# Redesigning a minibinder for nitrogen regulatory protein P-II

The target was nitrogen regulatory protein P-II from Xanthomonadales.

Target sequence: MKRITALLHAHRMSDIVHALEAAGERRLSVVQARGLLQAASAREQDYSVELGERVTQEIQLDVFCEDERVDTIIALIRQHGRTGQVNAGWIFTSSIDDVLLIDRADVPA

Starting binder: GREIHVFVDFEDGELLLLVHFYHPRRNEYYFVLRPVEAESREEARRKVEEFIELVEKFFEVNGLEDPEDREVLEEIIRRLRELASQ

In silico complex, binder last:
């Protein structure tokens, strides 16, 4: 089981989620994240006020899937997340040991 | 639990630097991304040290100053240096 994490601008989120749902992927979550999505200049690194102005509120999309689905899901995120030549965001993956449904028929909720 | 991801990738003159972590008490994710160019592995290692300075300032500007925040920062720095030496 894999977790696919995309850090990206909010304006692309609706298109990406729609494409994932149309492809049958419903195991996803959306949270806010704070950070530096673009390179800071040397001046910005030296001055805390200027660096603080580059910190932005962005979106973290997490998708949980089987290993076989990873490439397909990454392709969908890239296709619908592209904004041309602007830094549109980053995708990385991590391993998940187990995914369990709370509402399993043999485990009362 | 502390969720920390660190990525250092250097291929074909392109260096990709990523730090991503979860702050449980703030219930927030934080990230620092820096794609840069480097002409050699020596230059790439120097750019990783510059990125460490950026991450340290990032902690400062976000007020991440508690002893637990310092532990996360030290772990990030260790991972960045370890990956840079590969």
């Amino acid at each position: 089981m894999k977790r696919i994490t995309a850090l990206l601008h909010a304006h692309r989120m609706s298109d990406i989620v729609h494409a994932l749902e149309a492809a049958g992927e419903r195991r996803l979550s959306v949270v806010q994240a704070r950070g530096l999505l673009q390179a800071a200049s040397a001046r910005e690194q030296d001055y805390s006020v200027e660096l603080g102005e580059r910190v932005t509120q962005e979106i973290q999309l997490d998708v949980f899937c089987e290993d076989e689905r990873v490439d397909t899901i990454i392709a969908l995120i890239r296709q619908h997340g592209r904004t041309g030549q602007v830094n549109a965001g980053w995708i990385f993956t991590s391993s998940i040991d187990d995914v369990l449904l709370i509402d399993r028929a043999d485990v009362p909720a | 639990g502390r969720e920390i991801h660190v990525f250092v990738d250097f291929e074909d003159g392109e260096l990709l630097l990523l730090v991503h972590f979860y702050h449980p008490r703030r219930n927030e994710y934080y990230f620092v991304l820096r794609p840069v160019e480097a002409e050699s592995r020596e230059e790439a290692r120097r750019k990783v040290e510059e990125f460490i300075e950026l991450v340290e300032k990032f902690f400062e500007v976000n007020g991440l100053e508690d002893p637990e925040d310092r532990e996360v920062l030290e772990e990030i720095i260790r991972r960045l240096r370890e990956l840079a030496s590969q």

All structures and binding outcomes here were computed, and none was measured in the lab.

## 1. L33A and L54K

With L33A and L54K in the sequence, predicted affinity was essentially unchanged, so the starting binder remained the template, the design to beat. Binder Ala33 kept leucine's backbone hydrogen bond to target Leu36 and its contact with Trp90. On the binder's helix, Lys54 still touched target Leu36 but no longer reached Gln45 or Leu51.

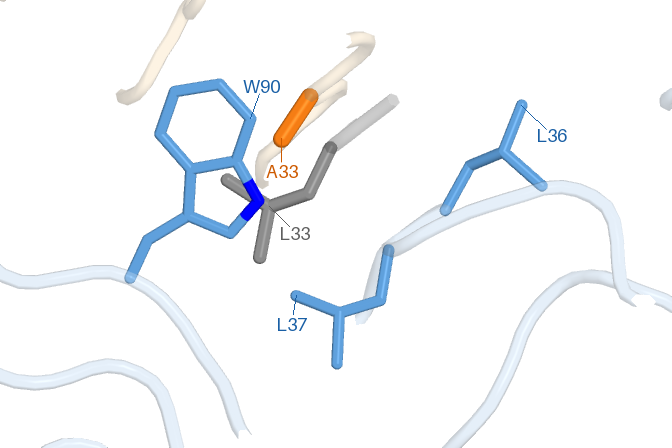
L33A, with the old side chain gray, the new one orange, and target Leu36, Leu37 and Trp90 blue. The close-ups each come from a single predicted structure, whose polar contacts are dashed; the text goes by what most predictions agree on, which may be fewer bonds.

## 2. F58Y

F58Y was a large predicted regression from the template. Binder Phe58, on the helix, had rested against target Gly35, Leu36 and Val55. The candidate could not be placed reliably, but tyrosine's added hydroxyl may have suited this nonpolar patch poorly.

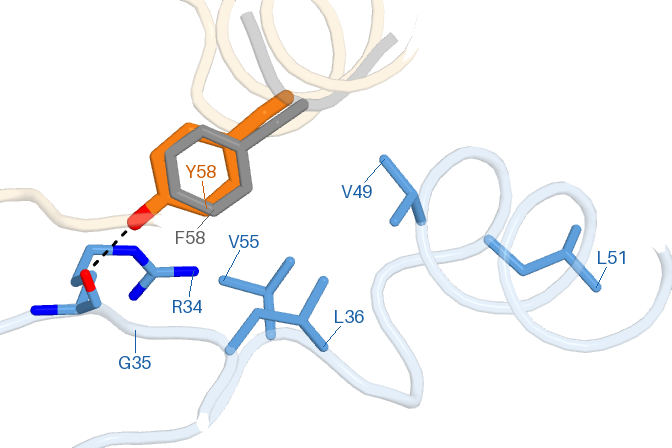
F58Y beside target Gly35, Leu36 and Val55.

## 3. H20T

The takeaway for H20T was that modelled binding deteriorated sharply. On the binder's second strand, His20 had touched target Leu7 and Phe92 and hydrogen-bonded to Gln60. Threonine was perhaps too short to do both jobs, though no trustworthy structure emerged to check.

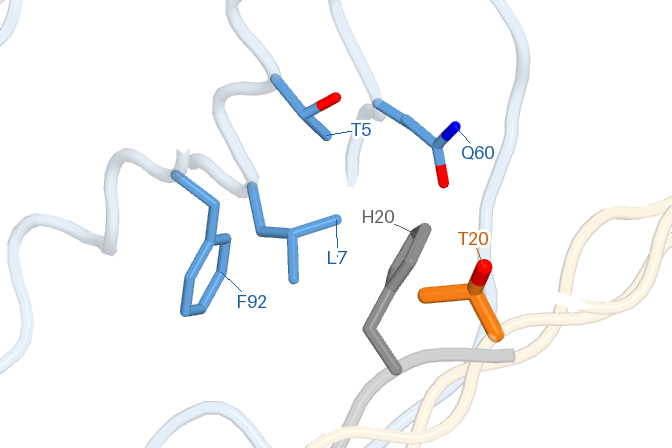
H20T near target Leu7, Gln60 and Phe92.

## 4. L54A

The L54A form performed far worse than the template in the predictions, and its position on the target was uncertain. A lone methyl group probably could not cover the surface that binder Leu54 had occupied against target Leu36, Gln45 and Leu51.

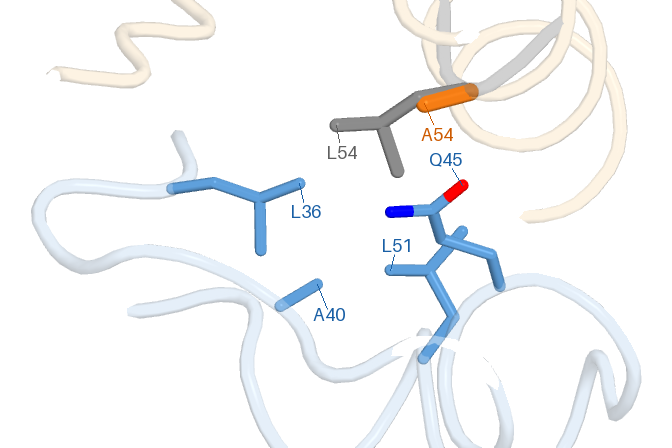
L54A laid onto the earlier design's pose, with target Leu36, Gln45 and Leu51.

## 5. E3Q

The E3Q candidate was predicted to bind less avidly than the template. Glu3, in a binder loop, had formed a salt bridge with target Arg3. Glutamine has a similar shape but no charge, which suggested that the charge mattered, although the modelled complex was too uncertain to confirm it.

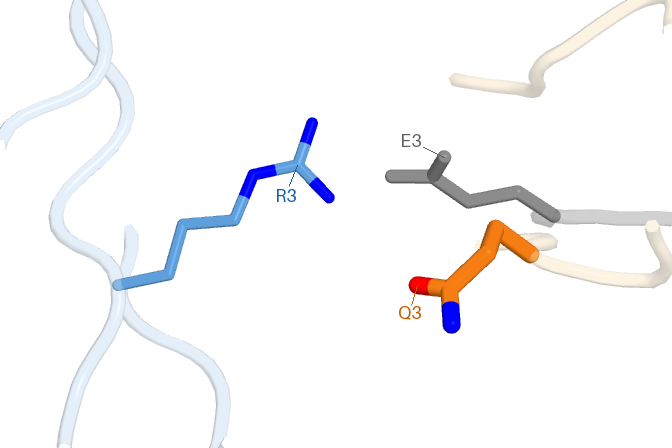
E3Q next to target Arg3.

## 6. L33A

Judged against the template, L33A alone gave a firmer predicted hold, and it was carried forward. This third-strand binder position kept its backbone bond to target Leu36 and its packing against Trp90, so the contacts did not explain the gain. In hindsight, L54K had probably cancelled the benefit in the first candidate.

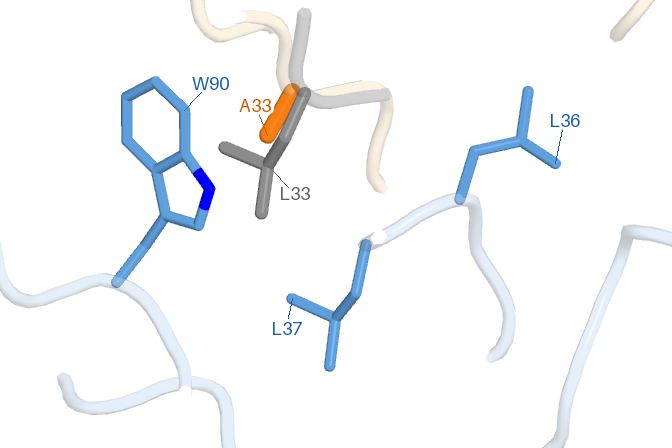
L33A among target Leu36, Leu37 and Trp90.

## 7. R34E

Once R34E was in the binder, computed affinity stayed about the same, and the template was kept. Both arginine and glutamate lay against target Ala39, whose uncharged side chain offered little reason to prefer either charge.

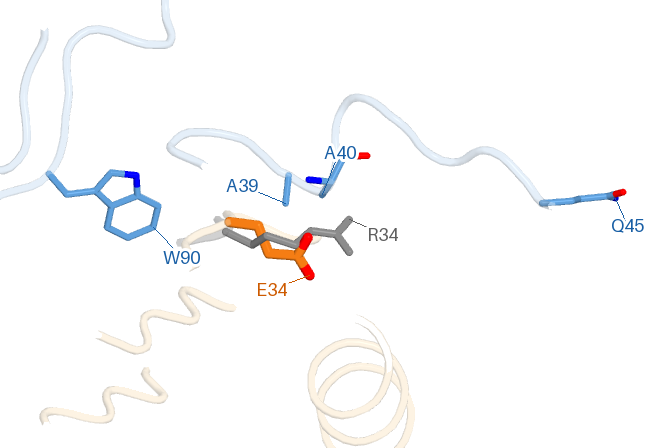
Binder mutation R34E near target Ala39, Ala40 and Gln45.

## 8. R34E and N62E

R34E with N62E was a predicted improvement, and both mutations joined the template. Binder Glu34 again touched target Ala39. On the binder's helix, Asn62 had hydrogen-bonded to the target's own Arg34, while Glu62 both packed against it and formed a salt bridge. Since R34E alone had been neutral, N62E likely made the difference, perhaps through its longer reach.

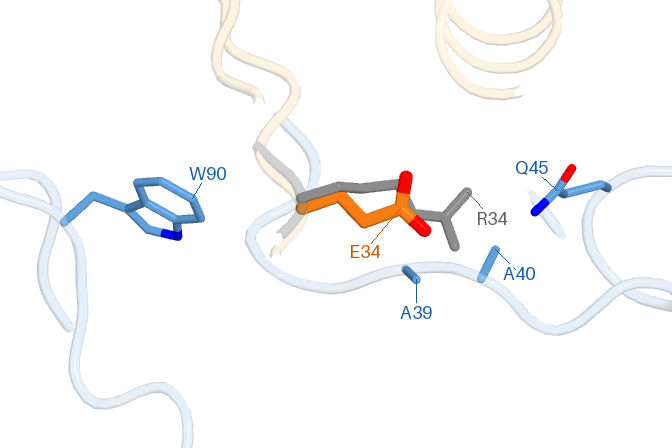
Binder mutation R34E with target Ala39, Ala40, Gln45 and Trp90.

## 9. E3V

For E3V, the upshot was a steep fall in predicted binding. The salt bridge to target Arg3 vanished, and valine found no lasting partner. Binder His20 and Phe31 also lost some packing. As with E3Q, removing the negative charge seemed costly.

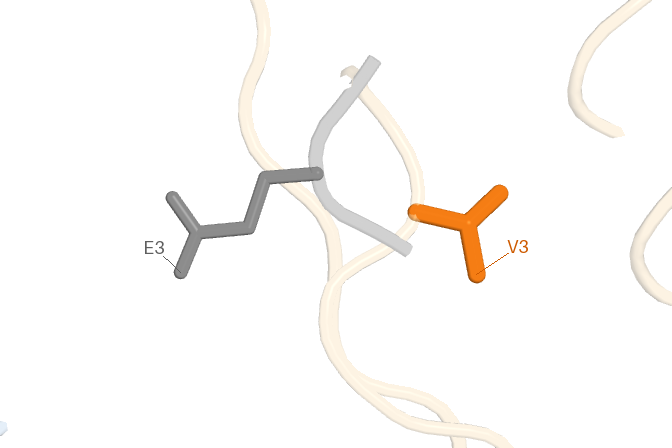
E3V, with the old binder laid onto the new pose and no target residue close enough to draw.

## 10. E34R and L54Q

The form carrying E34R and L54Q performed on a par with the template in the predictions and was not adopted. The binder's restored Arg34 touched target Ala39 and Ser41. Binder Gln54 traded leucine's packing for a hydrogen bond to the backbone of target Ala40, possibly a compensation that alanine's side chain could not offer.

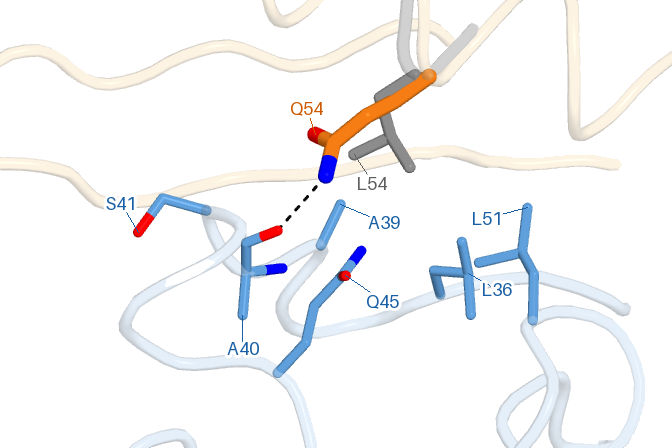
L54Q near target Leu36, Ala40, Gln45 and Leu51.

## 11. H5Q and F58V

The candidate with H5Q and F58V was predicted to bind far less avidly than the template. Binder Gln5 kept histidine's contact with target Phe92, but Val58 only grazed target Leu36 and Leu51, giving up phenylalanine's packing. Losing that large ring was a plausible cause, though neither mutation was tested alone.

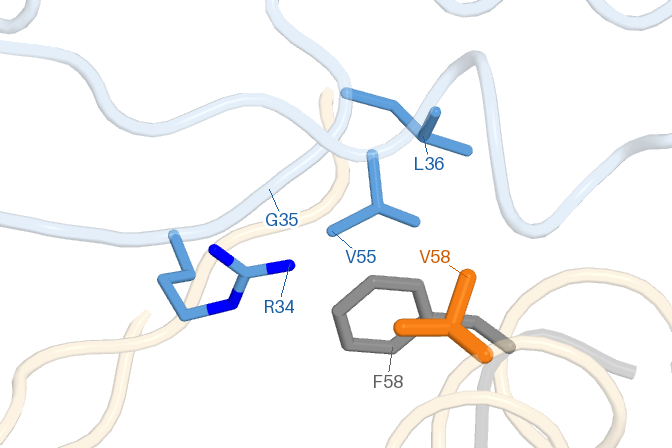
F58V facing target Gly35, Leu36 and Val55.

## 12. L18Y and E28Q

Compared with the template, L18Y with E28Q had a much looser modelled hold. Binder Leu18 had spanned target Trp90 and Phe92, whereas Tyr18 met Leu7 and Phe92. Binder His5 and Phe7 both lost contact with target Phe92, while Gln28, like Glu28, touched target Arg34. The bulkier tyrosine may have disturbed its neighbours, but the two mutations' effects could not be separated.

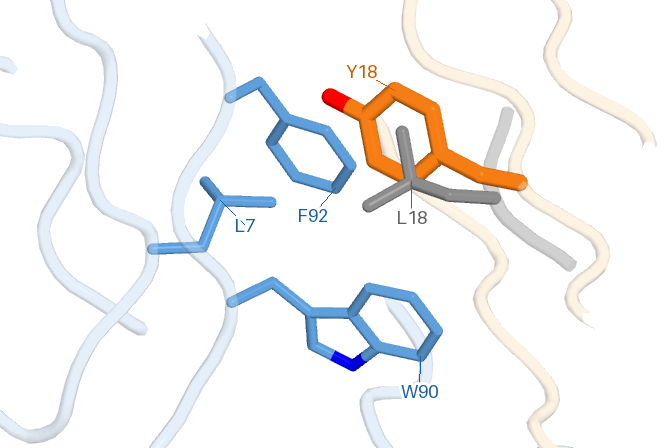
L18Y against target Leu7, Trp90 and Phe92.

## 13. H5E

With H5E in the binder's first strand, expected affinity was lower. Glutamate still touched target Phe92, as histidine had, but a negative charge was probably a poorer companion for that nonpolar ring.

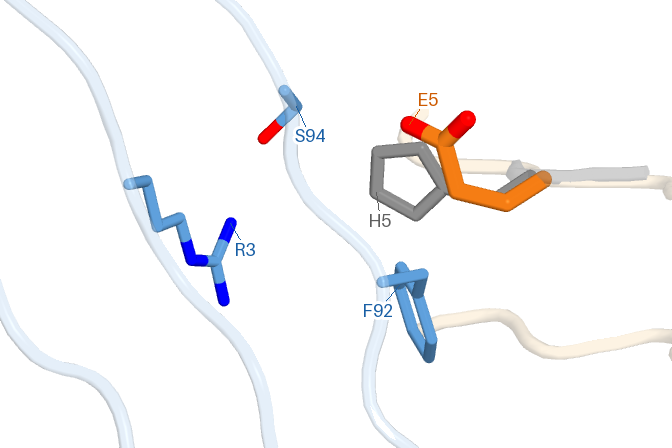
H5E beside target Arg3, Phe92 and Ser94.

## 14. V32L

V32L was a computed step back from the template. Both side chains at this third-strand binder position rested on target Leu36. Elsewhere, the binder gained hydrogen bonds to the backbone of target Ala39 and Ala40 and lost one to Gln45. These changes gave no clear explanation.

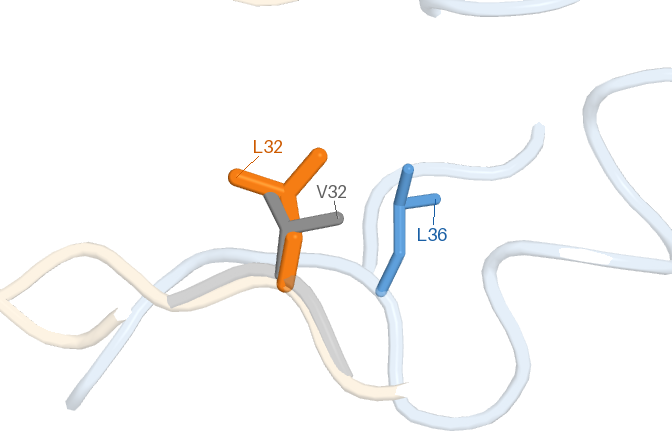
V32L next to target Leu36.

## 15. E62M

The takeaway for E62M was that predicted binding held steady, and the template kept Glu62. Methionine gave up the salt bridge to target Arg34 and leaned on Val55 instead. A long side chain could apparently serve here through either charge or nonpolar packing.

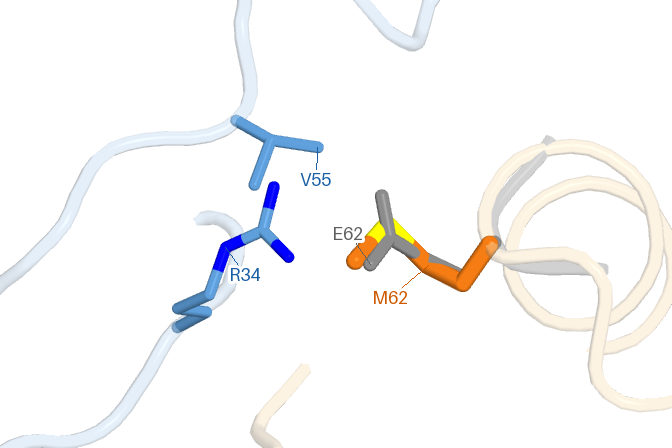
E62M with target Arg34 and Val55.

## 16. P35Q

The P35Q form outperformed the template in the predictions and replaced it. Binder Gln35 kept proline's contact with target Trp90 and added a backbone hydrogen bond with Gln38. Binder Ala33 also bonded to the backbone of target Ala39, and binder Glu50 paired with target Arg43, while a few helix contacts disappeared. Proline lacks a backbone NH, so replacing it may have helped the third strand pair with the target. The Ala39 bond alone was an unlikely explanation, since it had also appeared in candidates that fared worse.

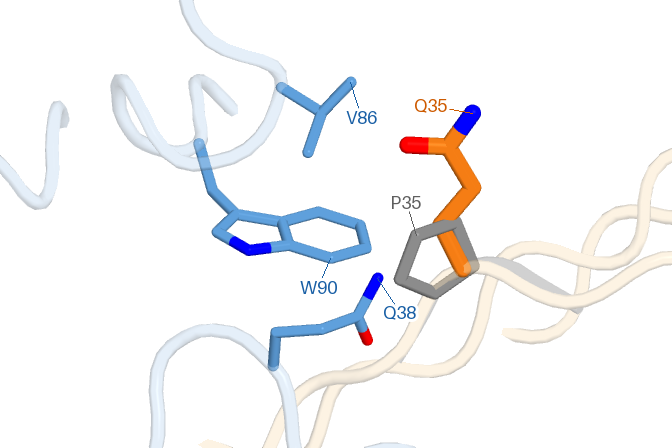
P35Q near target Gln38, Val86 and Trp90.

## The final design

Candidate 16 was the best overall, carrying L33A, R34E, P35Q and N62E. Its predicted binding was far better than the starting binder's, and its interface was modelled with confidence.

Final binder: GREIHVFVDFEDGELLLLVHFYHPRRNEYYFVAEQVEAESREEARRKVEEFIELVEKFFEVEGLEDPEDREVLEEIIRRLRELASQ

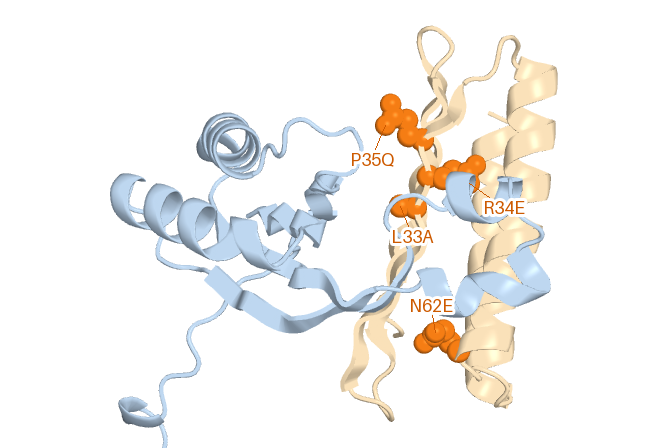
The whole final complex, with the target pale blue, the binder pale orange, and side chains that differ from the start as orange spheres.

## What this target wants from a binder

The predictions favored a binder strand running along target residues 34 to 39, held by backbone hydrogen bonds at binder positions 29, 31, 33 and 35. Alanine beat leucine at 33, glutamine beat proline at 35, and valine beat leucine at 32. Binder Tyr29 and Phe31 packed broadly but were never varied.

Around target Trp90 and Phe92, the favored binder residues were His5, Leu18 and His20, although Leu18 was only changed as part of a pair. Target Arg3 was best matched by a negative charge at binder position 3. On the binder's helix, the predictions favored phenylalanine at 58 and a long side chain, glutamate or methionine, at 62. Leucine suited position 54, where glutamine also appeared tolerable.

The binder changes to avoid, going by the predictions, were removing the charge at 3, placing an acid at 5, shortening the side chains at 20 or 54, and adding a hydroxyl to the ring at 58.